Designing an antibody Fv against a Pseudomonas nucleotidyltransferase family protein

Target sequence: MNRDRTLNLLEKCKPELGKRFGVVRLALFGSTVRDDARPDSDVDILVAFDGPATSERYFGVQFYLEDLLGSSVDLVTEKALRPELKPFIEAEAMNV

Starting design: VH: EVQLVESGGGLVQPGGSLRLSCAASGFTVSFHAMTWVRQAPGKGLEWVSVIYDSGNIYYADSVKGRFTISRHNSKNTLFLQMNSLRAEDTAVYYCARIRRDGSFDVWGQGTTVTVSS VL: DIQMTQSPSSLSASVGDRVTITCRASQSIGAYLNWYQQKPGKAPKLLIFAADILYTGAPSRFSGSGSGTDFTLTISSLQPEDFATYYCQQAYTASTYTFGQGTKLEIK

Computed backbone of the complex, before any changes:
Amino acid sequence: MNRDRTLNLLEKCKPELGKRFGVVRLALFGSTVRDDARPDSDVDILVAFDGPATSERYFGVQFYLEDLLGSSVDLVTEKALRPELKPFIEAEAMNV
Amino acid sequence: EVQLVESGGGLVQPGGSLRLSCAASGFTVSFHAMTWVRQAPGKGLEWVSVIYDSGNIYYADSVKGRFTISRHNSKNTLFLQMNSLRAEDTAVYYCARIRRDGSFDVWGQGTTVTVSS
Amino acid sequence: DIQMTQSPSSLSASVGDRVTITCRASQSIGAYLNWYQQKPGKAPKLLIFAADILYTGAPSRFSGSGSGTDFTLTISSLQPEDFATYYCQQAYTASTYTFGQGTKLEIK
Repeated sequence: MNRDRTLNLLEKCKPELGKRFGVVRLALFGSTVRDDARPDSDVDILVAFDGPATSERYFGVQFYLEDLLGSSVDLVTEKALRPELKPFIEAEAMNV
Repeated sequence: EVQLVESGGGLVQPGGSLRLSCAASGFTVSFHAMTWVRQAPGKGLEWVSVIYDSGNIYYADSVKGRFTISRHNSKNTLFLQMNSLRAEDTAVYYCARIRRDGSFDVWGQGTTVTVSS
Repeated sequence: DIQMTQSPSSLSASVGDRVTITCRASQSIGAYLNWYQQKPGKAPKLLIFAADILYTGAPSRFSGSGSGTDFTLTISSLQPEDFATYYCQQAYTASTYTFGQGTKLEIK
């Protein structure tokens, strides 16, 4: 899935994700944001919530986005962003 | 229906070699961090090696220099080449997929390696 | 390397009991701690990730807590199918992964 189409879909769905699951940050990173993803690549998405990242919130967002994008999603919370990876991911991330 | 299936285990003499395979279905191996984890009889889990989607590779000290992790993208398969095998390498070997958060969310059923005279 | 120490190594409990298993890291690992359940003869299954997020499909009687060096897995009301060995695993580093030695849970 190309970067611009993915960002457009994420921007359009972010208000619903906020209302339903408490999403306050939604960002694209990885090969999709670099526009070098292959058709069967996972879409890497960074998320933050307005409260605890409960199982219901986490998997609610993941399944919603997989259905919307027609692709597998690797959903990462800000709190689970490992220290060795964080600078690189934050540098390339594109918020919607 | 994401699945991992290991094969290639068996009985081998000390100093011998084996190559383990891990065939993936329902996802693409080269887009993920993939790992080998082993479990000696009656013992706990021991991480062996990881290959990242970037191509970066790391090994546990106990296998460094003897084991080589690799993947073959057209076969959608992870491999572990094990050389200079020792009795302490006797274990069930699992392959697994690692999420970006470092959790191992998909595991194979395991393949048994026995190193014995 | 980061060492992970589980306590106890084994325990016996009755159906309906509240069970607590602990895991201690040799250095602070933030919340980068996962729990796995392994039944005899089977591969491990992811149970909890990021210290306290229950994996999809895992029973709600399981919960995780902790950060830094001390972590806890709790089963609120033990069921017969919870007979298994439980492992914690640090995910703080990307270059190495470490499991605890395991806790074997036996049902009386």

HC and LC mark the antibody's heavy and light chains, each numbered sequentially; residues with neither mark belong to the target. The site spans a helical face carrying S55, Y58, F59 and Q62, strands bearing D44, D74 and V76, a polar loop from R38 to D42, and the stretch from K79 to L85. At the start, CDR-H1 meets the polar loop, HC R100 of CDR-H3 forms a salt bridge with D44, CDR-L2 lies along the helix, and CDR-L1 and CDR-L3 meet the region around R82.

Every structure and every change in binding here comes from prediction, not measurement. Each design is made from the incumbent, the best design so far, and compared with it.

1. Which is predicted to bind more strongly, the incumbent or LC Y97S in CDR-L3? Result: the incumbent. The tyrosine hydrogen-bonds to R82, while the short serine makes no lasting contact. HC R100 also loses its backbone hydrogen bond to R82, though LC Y32 gains one to the K79 backbone. Serine seems a poor substitute beside this arginine.

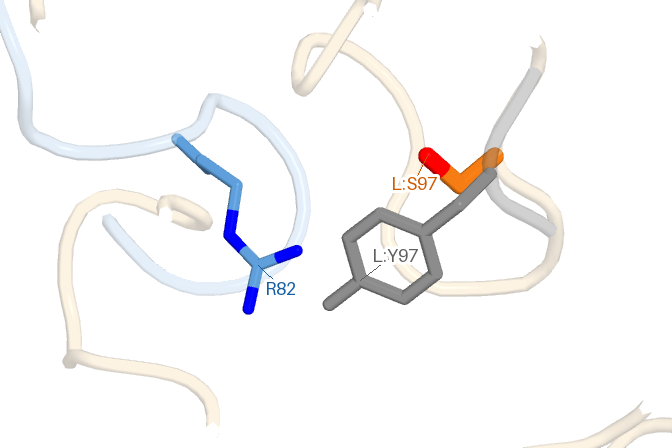
LC Y97S beside R82, with the old side chain gray, the new one orange and the target blue. Here and below, any dashes link polar atoms that lie close in one sampled model; the discussion ignores those that don't recur across predictions.

2. Would HC T28I + LC I53V be expected to bind more weakly or more strongly? Result: much more weakly, most likely. In the incumbent, HC T28 of CDR-H1 hydrogen-bonds to D40, and LC I53 of CDR-L2 grazes A53 and S55. Isoleucine cannot make that bond and valine has less reach, but the design has no reliable pose, so neither swap can be singled out.

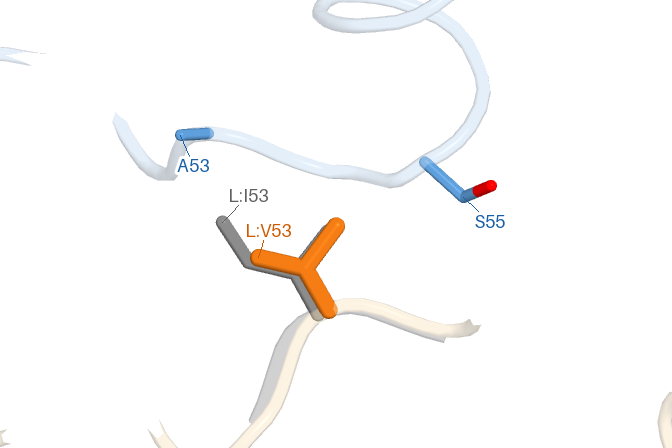
LC I53V with target A53 and S55.

3. Is LC Y97D predicted to be affinity-enhancing, affinity-reducing or neutral? Result: neutral. Like serine, aspartate has no lasting target contact, and HC R100 loses its contacts with V76 and R82. This time, however, HC Y52 and the LC A91 backbone form hydrogen bonds to R82. These replacements may make up the loss, suggesting that R82 needs partners but not this tyrosine in particular.

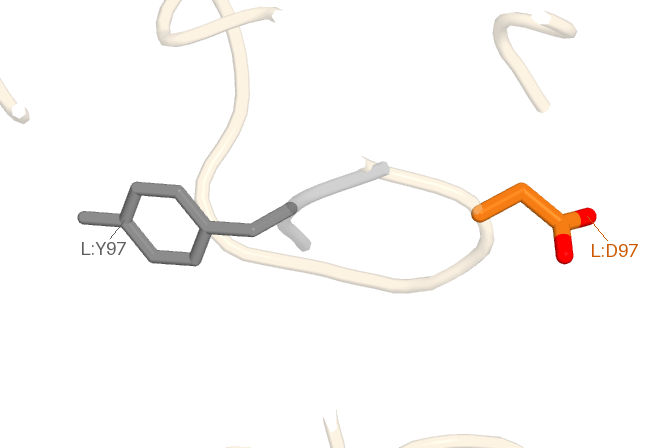
LC Y97D, with the old binder laid onto the new pose.

4. How does the model class the effect of HC R99K, in CDR-H3, on affinity? Result: enhancing. Arginine hydrogen-bonds to Y58 and Q62. Lysine keeps Y58, gives up Q62, and settles against D74 in a salt bridge. Its slimmer tip plausibly pairs better with this acidic strand. Elsewhere, LC Y32 bonds to the K79 backbone and LC I53 rests on S55. This design becomes the incumbent.

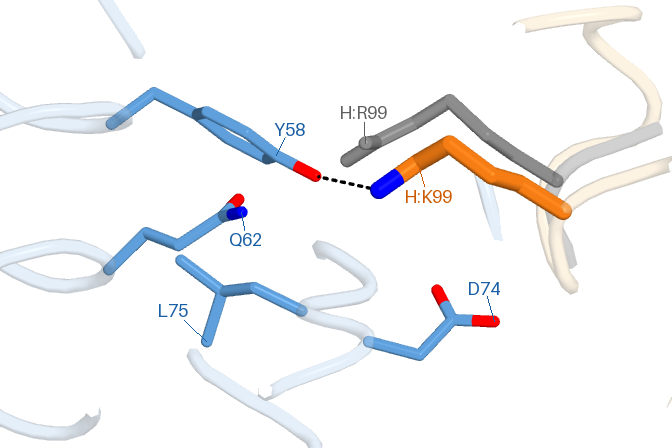
HC R99K with Y58, Q62, D74 and L75.

5. Rank HC F31S + LC A94W against the incumbent: which binds more strongly in the model? Result: the incumbent. In CDR-H1, phenylalanine lies against S31, R38 and S41, whereas serine reaches only S41, with a hydrogen bond. In CDR-L3, tryptophan keeps alanine's contacts with E84 and adds a hydrogen bond there and packing on L85. The LC Y32 and LC I53 contacts just gained disappear. Those losses or the smaller CDR-H1 footprint may outweigh the gains, but the swaps are not separated.

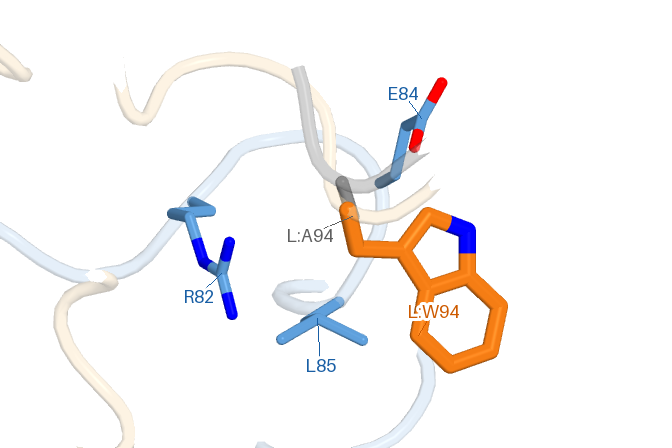
LC A94W with R82, E84 and L85.

6. Should LC A94I alone weaken or strengthen predicted binding? Result: strengthen it, most likely. Isoleucine preserves the backbone hydrogen bond and packing at E84 and extends to L85, which alanine does not reach. Covering that leucine with a hydrophobic side chain is a likely source of the gain. HC R100 also packs against D44, while LC I53 leaves S55. The swap is carried forward.

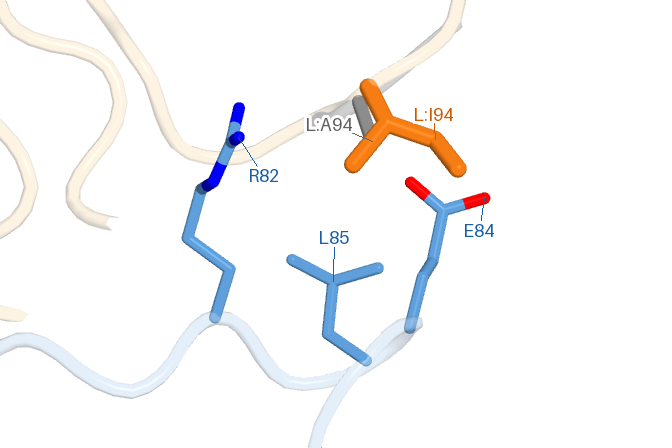
LC A94I with R82, E84 and L85.

7. Do the predictions make LC F49I + LC L54I affinity-enhancing, affinity-reducing or neutral? Result: affinity-reducing. LC F49, a framework residue just before CDR-L2, lies against both Y58 and F59; isoleucine retains only Y58. LC 54 keeps its backbone hydrogen bond to S55. LC T56 reaches F63, but HC K99 loses Y58 and HC F31 loses D40. The missing aromatic contact is a reasonable suspect, though it is not isolated.

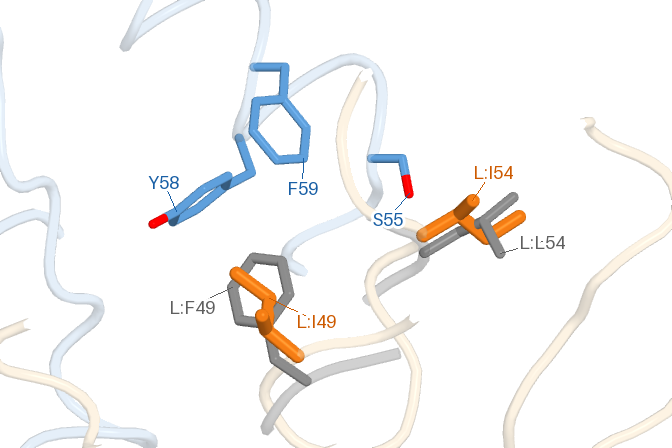
LC F49I + LC L54I with S55, Y58 and F59.

8. Is the computed effect of LC Y55A, in CDR-L2, enhancing, neutral or detrimental? Result: detrimental. The tyrosine ring rests on F59, which alanine only brushes, and HC R100 no longer packs against D44. F59 appears to reward the broad surface of a ring, which a methyl group cannot supply.

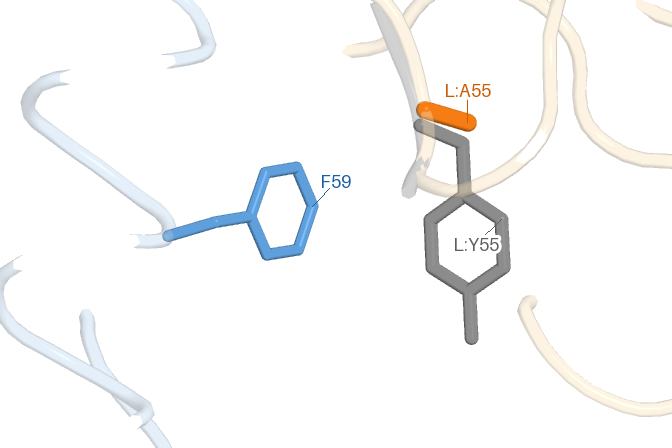
LC Y55A beside F59.

9. Which has the stronger predicted binding, HC F31N + LC Y32N or the incumbent? Result: the new design. At HC 31, packing against R38, D40 and S41 gives way to hydrogen bonds with R38 and with the side chain and backbone of D40. HC S30 also bonds to R38. An amide both donates and accepts, which should suit this charged loop. In CDR-L1, LC 32 gives up packing from A80 to P83 and moves its hydrogen bond from the L81 backbone to that of A80. The credit belongs to the pair, and both swaps join the incumbent.

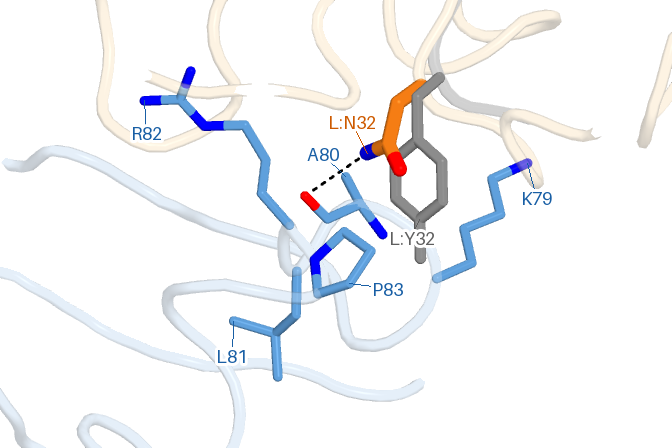
LC Y32N with K79, A80, L81, R82 and P83.

10. Would HC G102V, in CDR-H3, be expected to bind more weakly or more strongly? Result: far more weakly, most likely. Glycine only skims R82, and with valine the model finds no dependable pose. Contacts cannot explain this, but a branched side chain may crowd its neighbours or reshape the loop that carries HC K99 and HC R100.

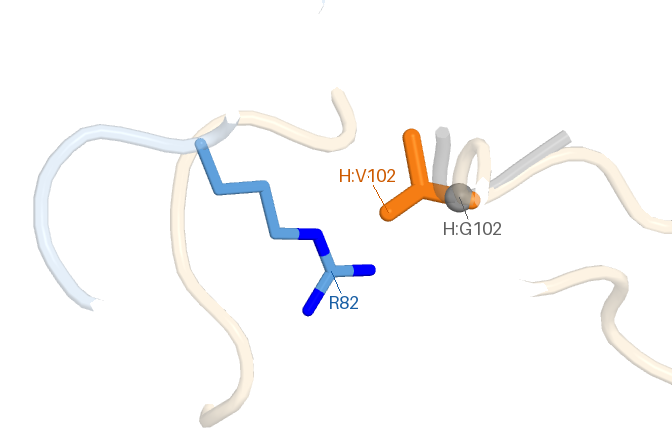
HC G102V beside R82.

11. Classify HC D101F + HC G102S by predicted affinity: enhancing, reducing or neutral? Result: strongly reducing. HC D101 sits lightly against V76, A80 and R82, with the glycine next to it. The design has no trustworthy pose. A bulky ring, a side chain replacing glycine, or both could be disturbing CDR-H3.

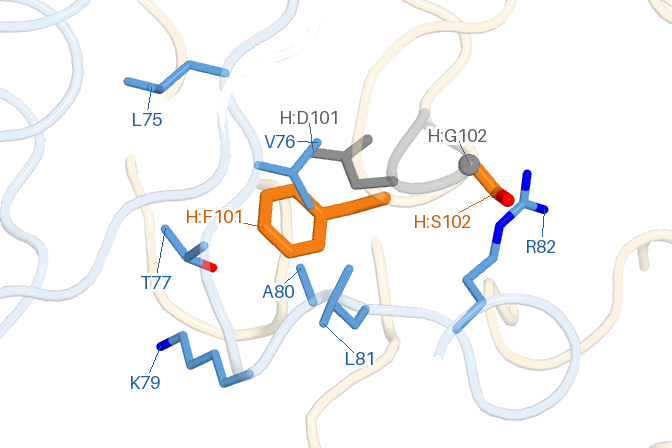
HC D101F + HC G102S laid onto the earlier design's pose, with L75 to T77 and K79 to R82.

12. What is the modelled effect of HC D101S on affinity? Result: neutral. Serine grazes the same V76, A80 and R82 as aspartate. HC K99 trades its hydrogen bond to Y58 for a salt bridge with D42. The negative charge at HC 101 seems dispensable when another small polar residue takes its place. With no gain, the incumbent stays.

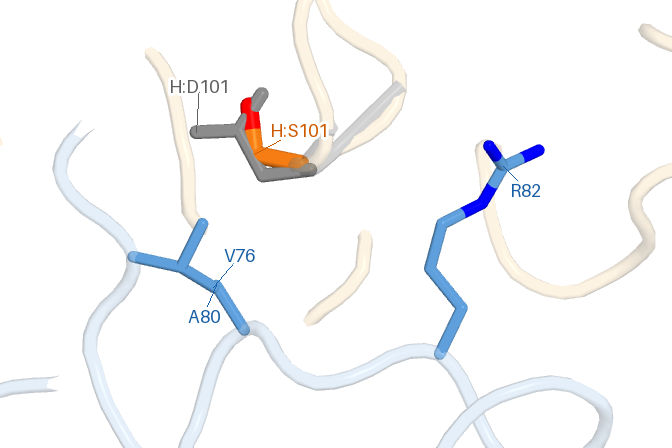
HC D101S with V76, A80 and R82.

13. Rank LC L54M against the incumbent: which is predicted to bind more strongly? Result: neither; they look equivalent. Methionine makes the same hydrogen bond to S55 as leucine and isoleucine. That bond comes from the binder's backbone, which probably explains why changing the side chain matters so little here.

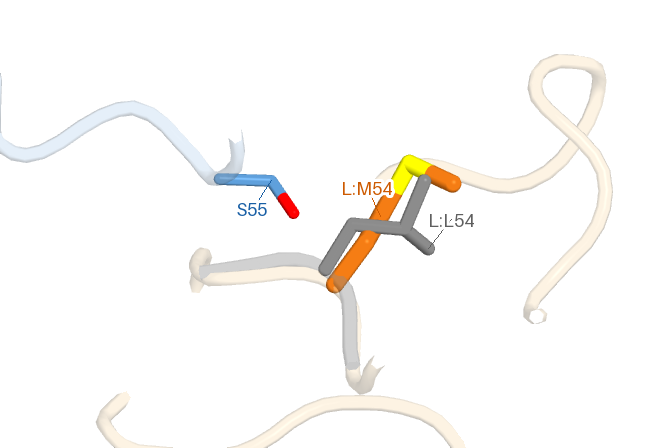
LC L54M beside S55.

14. Would HC T28Y + LC Y92T bind more weakly or more strongly in the model? Result: probably neither; roughly equal. HC 28 exchanges its hydrogen bond to D40 for packing on the same residue. In CDR-L3, LC 92 goes from resting on P83 to brushing R82, P83 and E84. Both positions may be tolerant, or the effects may cancel. Either way, losing the threonine's bond is unlikely to explain design 2 by itself.

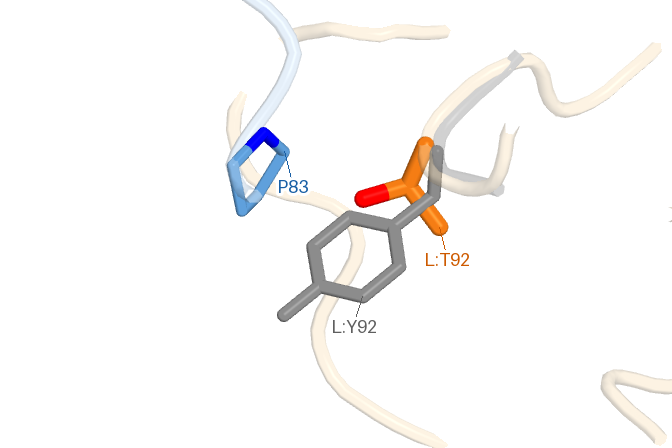
LC Y92T beside P83.

15. Is HC D101G + LC I53K expected to enhance affinity, reduce it or leave it alone? Result: reduce it greatly. The antibody adopts a different pose, with HC 101 moving from V76, A80 and R82 to the vicinity of S55 and F59. LC I53 packs on A53 and Y58 in the incumbent, but lysine finds no stable partner. A charge at that nonpolar patch, a more flexible CDR-H3, or both may be responsible.

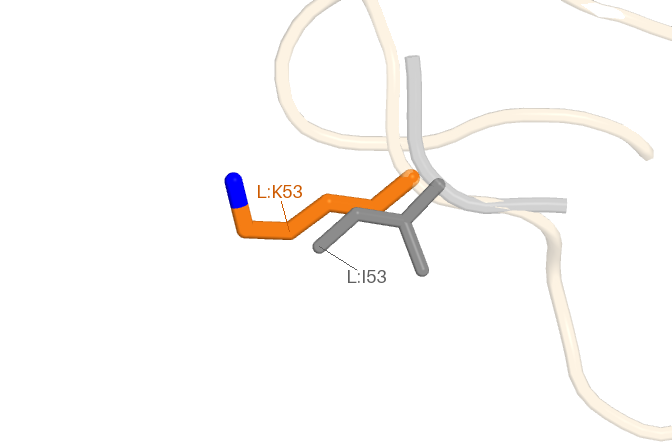
LC I53K, with the old binder laid onto the new pose.

16. Classify the predicted effect of LC F49W on affinity: enhancing, neutral or detrimental? Result: severely detrimental. Tryptophan keeps Y58 but loses F59, and LC I53 loses Y58. Since isoleucine also misses F59, neither hydrophobicity nor aromaticity seems sufficient. The size and shape of phenylalanine apparently let it meet both rings.

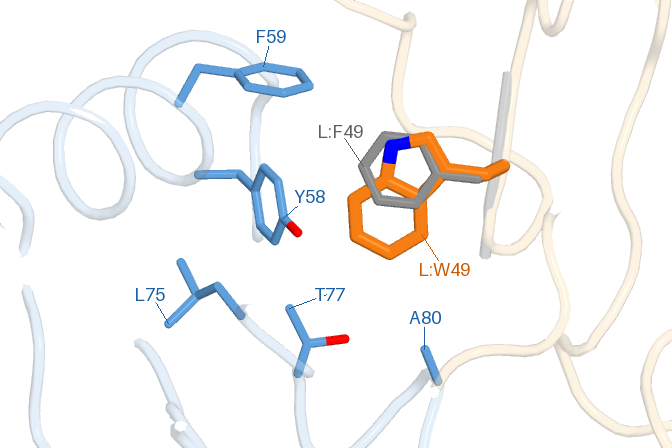
LC F49W with Y58, F59, L75, T77 and A80.

17. Which does the model favor for binding, HC G102P + LC Y92F or the incumbent? Result: neither; they appear level. Phenylalanine packs on P83 just as tyrosine does. Proline presses against R82, while HC D101 gains packing on V76 and hydrogen bonds to T77. In exchange, HC K99 stops packing on D74, and HC R100 loses V76 and R82. Glycine is therefore not the only option: proline may hold the loop in another workable shape.

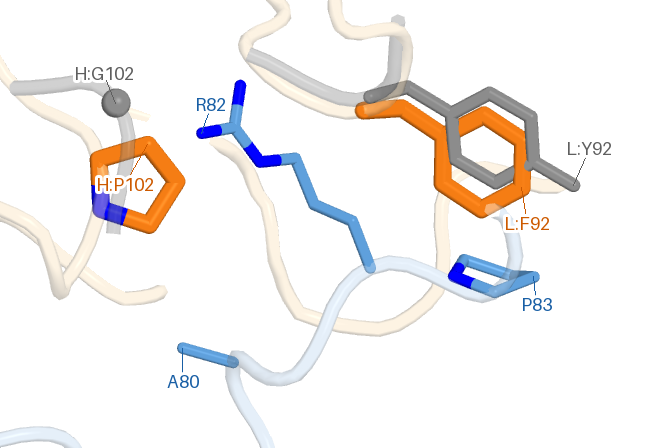
LC Y92F + HC G102P with A80, R82 and P83.

18. Would HC G102K be predicted to bind more weakly or more strongly? Result: much more weakly, most likely. As with valine, glycine's light touch on R82 gives way to a design with no reliable pose. A long, positive side chain could crowd the loop and repel R82, though there are no contacts to confirm it.

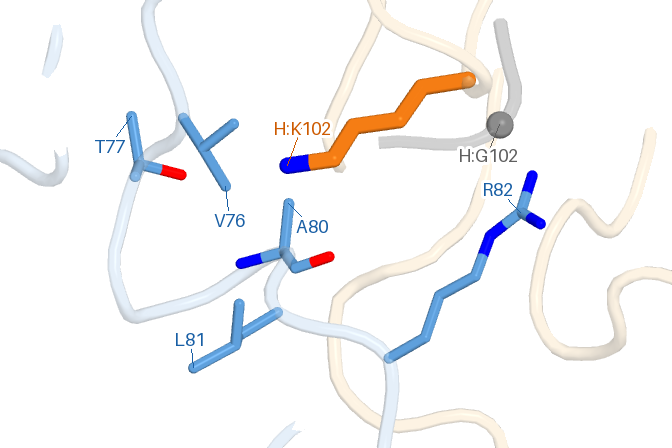
HC G102K with V76, T77, A80, L81 and R82.

The best design overall is design 9, which carries HC F31N + HC R99K + LC Y32N + LC A94I. It is predicted to bind far more strongly than the starting design, and its interface is modelled with confidence.

Final design: VH: EVQLVESGGGLVQPGGSLRLSCAASGFTVSNHAMTWVRQAPGKGLEWVSVIYDSGNIYYADSVKGRFTISRHNSKNTLFLQMNSLRAEDTAVYYCARIKRDGSFDVWGQGTTVTVSS VL: DIQMTQSPSSLSASVGDRVTITCRASQSIGANLNWYQQKPGKAPKLLIFAADILYTGAPSRFSGSGSGTDFTLTISSLQPEDFATYYCQQAYTISTYTFGQGTKLEIK

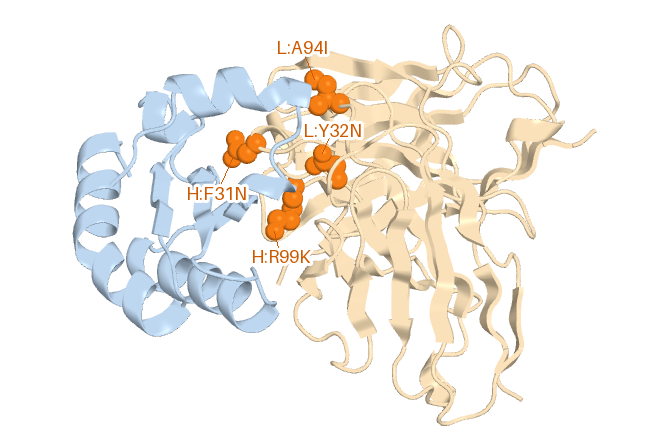
The whole final complex, with the target pale blue, the binder pale orange and the side chains that differ from the start as orange spheres.

What does this target want from a binder? At the acidic strands, the predictions favor positive charge: lysine at HC 99, between D74 and Y58, and the unaltered HC R100 at D44. Along Y58 and F59 they favor closely fitted nonpolar groups, with phenylalanine at LC 49, tyrosine at LC 55 and probably isoleucine at LC 53. At L85 they favor isoleucine over alanine at LC 94.

On the polar parts of the site, they favor asparagines at HC 31 and LC 32, tested only together, facing R38, D40 and the A80 backbone. R82 seems to need hydrogen-bond partners, whether LC Y97 or others, and LC D52 pairs with K79 in the final model. HC 28, LC 54 and LC 92 accept some changes without improving.

The predictions argue against tryptophan at LC 49, alanine at LC 55, serine at LC 97, and valine or lysine at HC 102. They favor leaving the CDR-H3 turn compact, with a small polar residue at HC 101 and glycine, or possibly proline, at HC 102.